Tuning an antibody Fv against a Nanoarchaeota MIP18 family-like protein

A lone glutamate sits among the prolines and aromatic rings of this site on a MIP18 family-like domain-containing protein from Nanoarchaeota. All structures and binding outcomes here were predicted, not measured.

Target: MRDLEDKVLNKLKEVIDPELGYDIVSLGEIEEIKVEDKKVYIKFLPTTPLCPFLPFIYSSIVQKMEELRLEAEVNIDYEGRWSIDRVDPEIRKKLNI

Starting Fv: VH: QVQLQESGPGLVKPSETLSLTCTVSGFSLGLNVWHWVRQAPGKGLEWLGVILNEDFTHYNTPFTSRLTISVDTSKNQFSLKLSSVTAADTAVYYCARHEPGGLRHWGQGTLVTVSS VL: EIVLTQSPDFQSVTPKEKVTITCRASQSVDFFLHWYQQKPDQSPKLLIKHATNLHSGIPSRFSGSGSGTDFTLTINSLEAEDAATYYCQQRYYSPATFGQGTKLEIK

Here is the predicted structure of the unmutated complex.
């Protein structure tokens, strides 16, 4: 179970957010991952309130989970507030913000 | 080196469809984000819409019923169609490539005049 | 839709002056605010990304500051080639919008 969660997290690093140009994991857009049987539940926090790229990111997550033979259920957190403090420190340096 | 070049008719009659093509060299279309932006003579910039990976489009609100952005990967081109044009659609039309933080690569622009 | 209001609309400037252009957003756009320069009969050129980040190849006399609703583009020692129209753009809310532009001309 823990190994599969690590595989899920690593696979999600292949999903790039077009607005900031880095993967959704390094940008702190993944709030929760729960693997249960052949399903994965992912709580996603967008960097902006009305992201025009959200449908693309959603589809990319689903596709990457299918590569692991998992059925993804992605829950978008519309109530949370993304902030730069959630970004991986090394990626934050590259963004220079 | 990335180059974008707009092409299409410079004159379009009112009520007809404005159709433009952006030819891209230096990048494949499939993994990139492509925009159309226009500028009426003497006016500011107006964002029209975006296409991402051939599958996802998003249009500026006033244009949602009239605008179509599409891709032809075999020609490495993406296109704009704006239906039911009026004189208000007279503008220089730019295609542009998205990079994080901005539109880095722009075509040189093409003037489209809507006139009888 | 987010309205970006630039000030001034127009400014006649002297070389070597410090020039400040402001952009005010109708709602917070965090740091998702970008600046473009457009010279006559040319396409726009990206200057500043994410409010403060100078784009590669842009001279260091240009700088950006601000966050939230109030943003500033500064040219610390104006050069003649900086005569252009400057636009801010936000991409925090869809649709992406531009400010109305600020035209700088040499006196």
């Amino acid at each position: 179970m823990r190994d599969l969660e690590d595989k899920v997290l690593n696979k999600l690093k292949e999903v790039i957010d077009p607005e900031l140009g880095y993967d959704i994991v390094s940008l702190g857009e993944i709030e929760e991952i729960k693997v249960e049987d052949k399903k994965v539940y992912i709580k996603f926090l967008p960097t902006t309130p009305l992201c025009p790229f959200l449908p693309f990111i959603y589809s990319s997550i689903v596709q990457k989970m299918e590569e692991l033979r998992l059925e993804a259920e992605v829950n978008i957190d519309y109530e949370g507030r993304w902030s730069i403090d959630r970004v991986d420190p090394e990626i934050r340096k590259k963004l220079n913000i | 080196q990335v180059q974008l070049q707009e092409s299409g008719p410079g004159l379009v009659k009112p009520s007809e469809t404005l159709s433009l093509t952006c030819t891209v060299s230096g990048f494949s279309l499939g993994l990139n984000v492509w925009h159309w932006v226009r500028q009426a003579p003497g006016k500011g910039l107006e964002w029209l819409g975006v296409i991402l990976n051939e599958d996802f489009t998003h249009y500026n609100t006033p244009f949602t019923s009239r605008l179509t952005i599409s891709v032809d990967t075999s020609k490495n081109q993406f296109s704009l169609k704006l239906s039911s044009v009026t004189a208000a659609d007279t503008a220089v039309y730019y295609c542009a490539r998205h990079e994080p933080g901005g539109l880095r690569h722009w075509g040189q622009g093409t003037l489209v005049t809507v006139s009888s | 839709e987010i309205v970006l209001t630039q000030s001034p609309d127009f400014q006649s400037v002297t070389p070597k002056e410090k020039v400040t252009i402001t952009c005010r957003a109708s709602q917070s756009v965090d740091f998702f605010l970008h600046w473009y320069q457009q010279k006559p009969d040319q396409s726009p050129k990206l200057l500043i990304k994410h409010a403060t980040n100078l784009h590669s190849g842009i001279p260091s006399r240009f700088s950006g500051s601000g966050s939230g609703t109030d943003f500033t583009l500064t040219i610390n020692s104006l050069e003649a080639e900086d005569a252009a129209t400057y636009y801010c753009q936000q991409r925090y809310y869809s649709p992406a919008t531009f400010g109305q532009g600020t035209k700088l001309e040499i006196k």

Numbering is sequential along each chain, and "the parent sequence" means the best design at that point.

Mutant 1. Heavy-chain H98Q+P100T changed CDR-H3, where His98 had hydrogen-bonded to the target's Pro18 backbone and touched its Phe53, while Pro100 lay against target Leu20 and Gly21. With both mutations, predicted affinity rose sharply, and they were kept. Gln98 bonded to the backbones of target Pro18 and Glu19, and Thr100 reached target Leu95. The extra hydrogen bond may have helped, but neither mutation was tested alone.

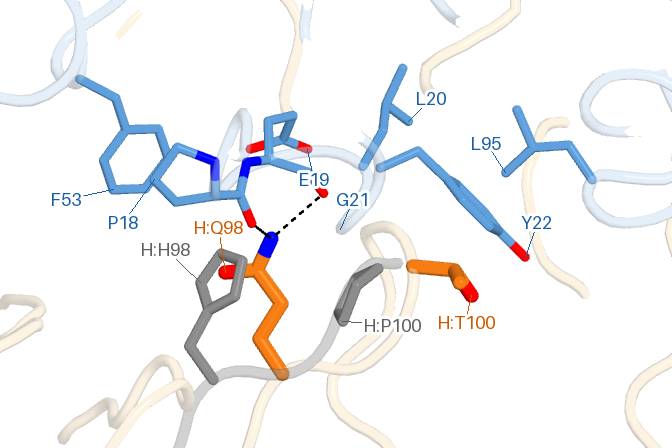
Heavy-chain H98Q+P100T near target Pro18, Glu19 and Leu95, with old side chains gray, new ones orange and target residues blue. Throughout, dashed lines are the polar contacts of just the one model drawn; a bond that most other predictions lack is treated as absent in the text.

Mutant 2. Heavy-chain T100K replaced the threonine touching target Leu95. Relative to the parent sequence, modelled binding improved, and the lysine stayed. It lay against target Tyr22, suggesting that its long side chain suited that aromatic surface.

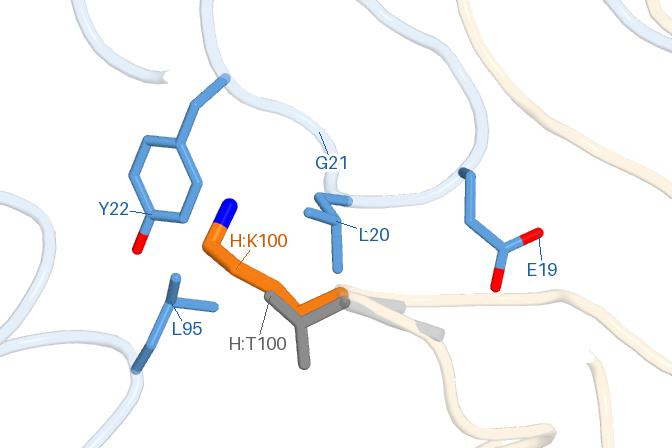
Heavy-chain T100K with target Tyr22 and Leu95.

Mutant 3. Light-chain Y92S removed a CDR-L3 ring that rested on target Thr48 and Pro49. This was expected to be a far poorer binder than the parent sequence and was dropped. No reliable complex emerged, so lost ring packing is only a plausible explanation.

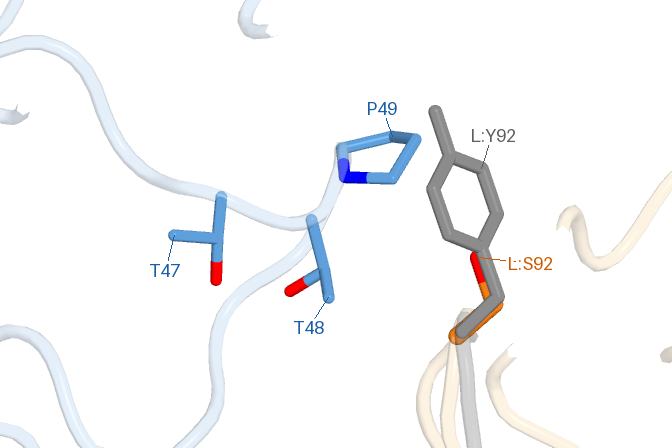
Light-chain Y92S with target Thr48 and Pro49.

Mutant 4. Heavy-chain L52V+Q98L altered a CDR-H2 leucine touching target Pro18 and Phe56, and the glutamine then hydrogen-bonded to target Glu19. The variant's computed affinity exceeded that of the parent sequence, and both mutations carried forward. Val52 kept the leucine's partners and added target Phe53, while Leu98 leaned on target Glu19. Better nonpolar fit may have outweighed the lost hydrogen bonds, though the credit cannot be divided.

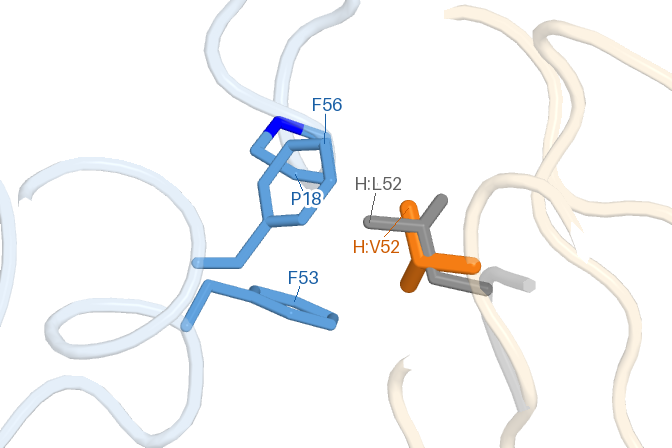
Heavy-chain L52V with target Pro18, Phe53 and Phe56.

Mutant 5. Heavy-chain L98R put a positive charge where leucine had met target Glu19. With arginine there, predicted affinity fell steeply, so leucine remained. The Fv could not be placed with confidence. Perhaps arginine was too long, or clashed electrostatically with light-chain Arg91, already paired with that glutamate.

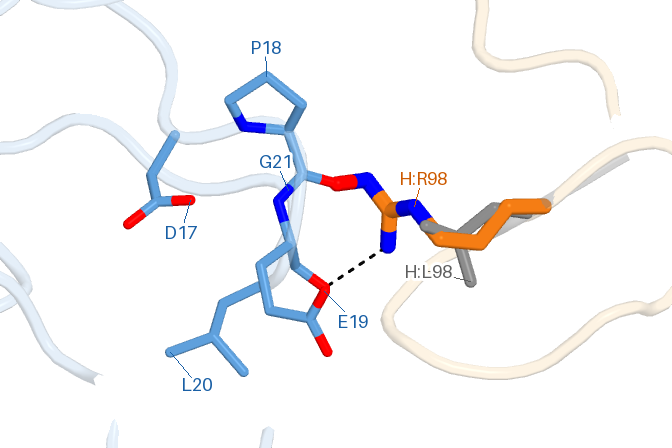
Heavy-chain L98R with target Asp17, Pro18 and Glu19.

Mutant 6. Heavy-chain V52M lengthened the side chain nestled among target Pro18, Phe53 and Phe56. Against the parent sequence, modelled binding deteriorated, and valine was retained. Methionine held both rings but lost target Pro18, and neighbouring contacts rearranged. A compact residue probably fitted this spot better.

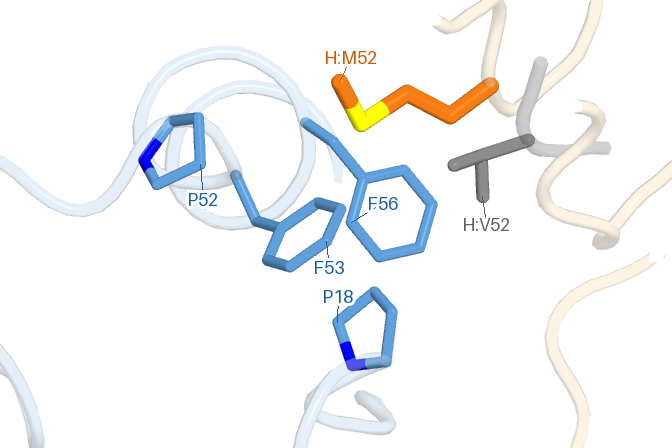
Heavy-chain V52M with target Pro18, Phe53 and Phe56.

Mutant 7. Heavy-chain N53W enlarged a CDR-H2 residue touching target Phe56. As a binder, it was predicted to be on par with the parent sequence and was not adopted. Tryptophan kept that contact and added target Ile16, but the extra surface apparently bought little.

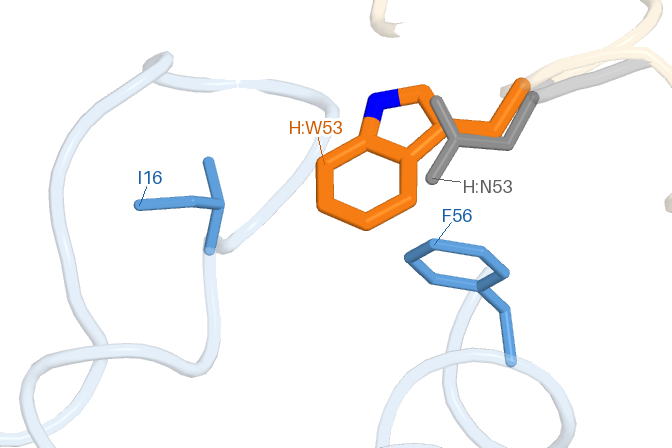
Heavy-chain N53W with target Ile16 and Phe56.

Mutant 8. Light-chain R91Y replaced the CDR-L3 arginine salt-bridged to target Glu19. The variant's computed affinity was far below that of the parent sequence, and it was discarded. Tyrosine met target Pro52 and Phe53 instead, and the Fv shifted on the target. The charge pair had likely helped fix its orientation.

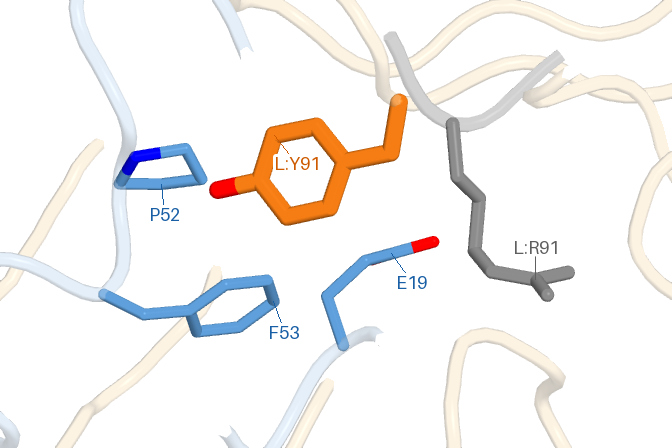
Light-chain R91Y with target Glu19, Pro52 and Phe53.

Mutant 9. Heavy-chain V50F + light-chain N53Q changed a CDR-H2 valine touching target Phe53 and a CDR-L2 asparagine that bonded to the target's Leu95 backbone and touched its Asn96. With this pair, predicted affinity dropped sharply, and neither was kept. In a shifted complex, heavy-chain Phe50 met target Pro52, while light-chain Gln53 retained only the hydrogen bond. The bulky ring may have displaced the heavy chain, but either mutation could be responsible.

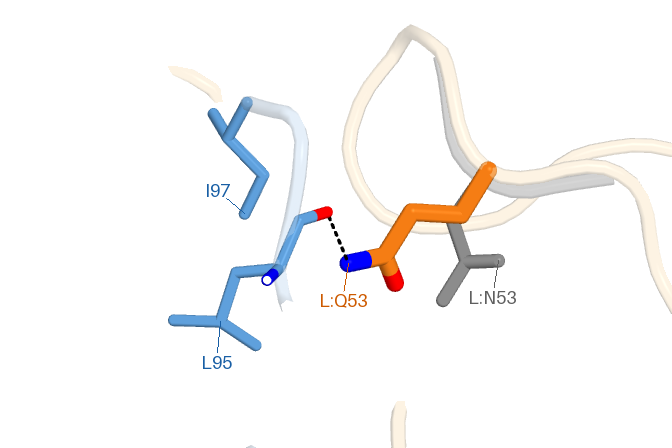
Light-chain N53Q with target Leu95 and Ile97, the old binder overlaid on the new pose.

Mutant 10. Heavy-chain L98F substituted a ring for the leucine beside target Glu19. Relative to the parent sequence, modelled binding deteriorated greatly, and the mutation was rejected. Phenylalanine touched target Pro18 and Glu19, but heavy-chain Val33 and Val52 both lost that proline, which suggests crowding.

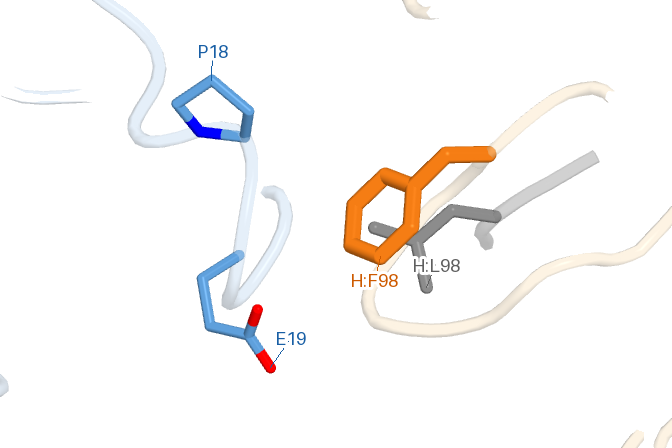
Heavy-chain L98F with target Pro18 and Glu19.

Mutant 11. Heavy-chain L98I exchanged the same leucine, lying on target Glu19, for its isomer. The prediction was a poorer binder than the parent sequence, so leucine stayed. Isoleucine still touched that glutamate, so the contacts did not explain the decline, though branching nearer the backbone may have mattered.

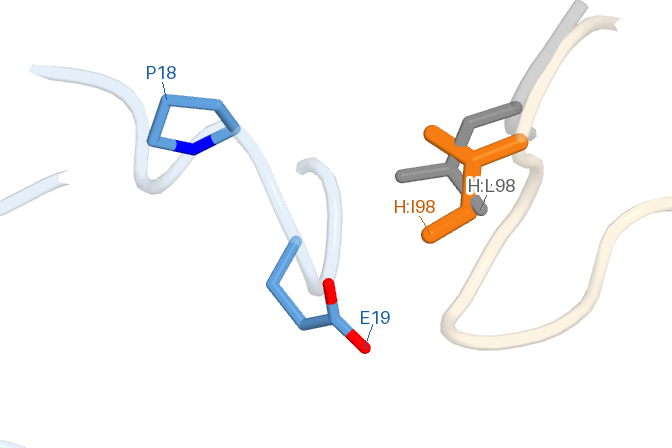
Heavy-chain L98I with target Pro18 and Glu19.

Mutant 12. Light-chain N53S+R91I replaced the asparagine contacting target Leu95 and Asn96 and the arginine paired with target Glu19. This variant's computed affinity fell far short of the parent sequence's, and it was set aside. No dependable binding geometry was found. Losing the salt bridge would fit the R91Y result, although the serine may have contributed.

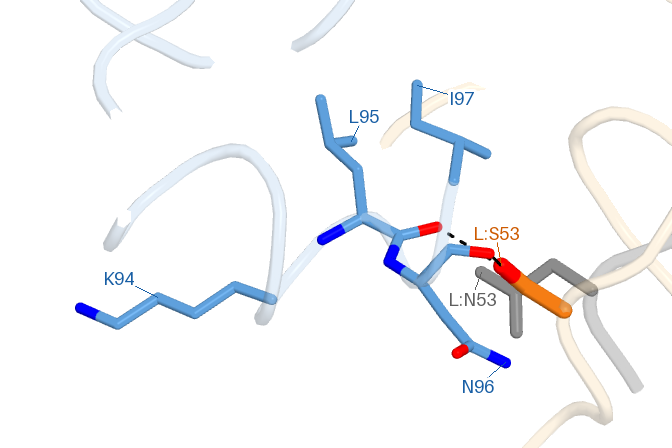
Light-chain N53S with target Leu95 and Asn96.

Mutant 13. Light-chain F31V shrank a CDR-L1 residue seated against target Trp82, Ile84 and Ile97. With valine there, expected affinity decreased greatly, and phenylalanine was retained. Valine made no consistent target contact, presumably being too short to reach this hydrophobic cluster.

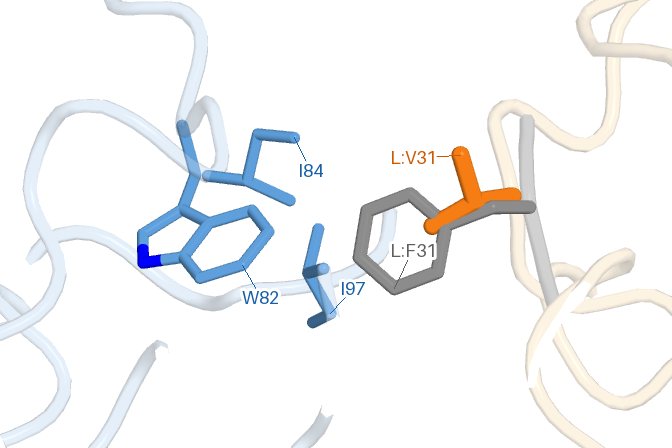
Light-chain F31V with target Trp82, Ile84 and Ile97.

Mutant 14. Heavy-chain H58F + light-chain F32H changed rings touching target Pro52 and Thr48, respectively. Modelled binding was essentially unchanged, and the parent sequence stood. Each new ring kept its predecessor's partner, suggesting tolerance at both positions, unless opposing effects cancelled.

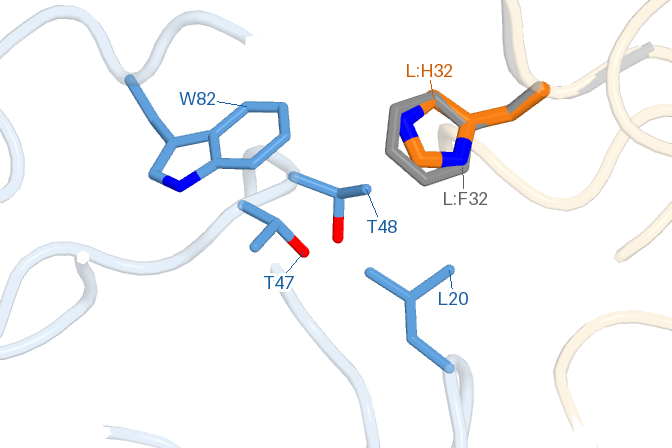
Light-chain F32H with target Thr48 and Trp82.

Mutant 15. Heavy-chain F56Y added a hydroxyl to the CDR-H2 ring lying against target Phe53, Pro55 and Phe56. It was predicted to be a better binder than the parent sequence and was kept. Tyrosine preserved that packing and hydrogen-bonded to the target's Pro52 backbone, the likely source of the gain.

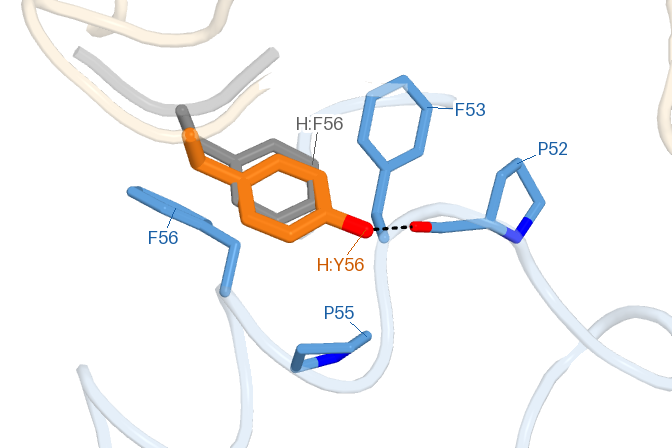
Heavy-chain F56Y with target Pro52, Phe53, Pro55 and Phe56.

The best design overall carried heavy-chain L52V+F56Y+H98L+P100K with the original light chain. Its interface was confidently modelled, and its predicted binding was far better than that of the starting Fv.

Final Fv: VH: QVQLQESGPGLVKPSETLSLTCTVSGFSLGLNVWHWVRQAPGKGLEWLGVIVNEDYTHYNTPFTSRLTISVDTSKNQFSLKLSSVTAADTAVYYCARLEKGGLRHWGQGTLVTVSS VL: EIVLTQSPDFQSVTPKEKVTITCRASQSVDFFLHWYQQKPDQSPKLLIKHATNLHSGIPSRFSGSGSGTDFTLTINSLEAEDAATYYCQQRYYSPATFGQGTKLEIK

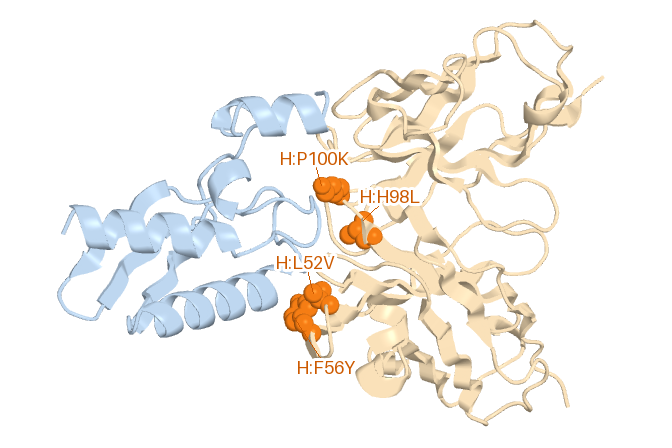
The final complex, with the target pale blue, the binder pale orange and side chains differing from the start as orange spheres.

Around target Glu19, the predictions favor a salt bridge from light-chain Arg91 and leucine at heavy-chain 98, with heavy-chain Lys100 on nearby target Tyr22. On the target's proline and phenylalanine patch, they favor compact heavy-chain Val52, possibly also Val50, and a heavy-chain Tyr56 that both packs and hydrogen-bonds. Rings are preferred at light-chain 31, against the target's Trp82 cluster, and at light-chain 92, against its Thr48 and Pro49. The predictions argue against shrinking those rings, giving up the salt bridge, putting methionine at heavy-chain 52, or placing arginine, phenylalanine or even isoleucine at heavy-chain 98.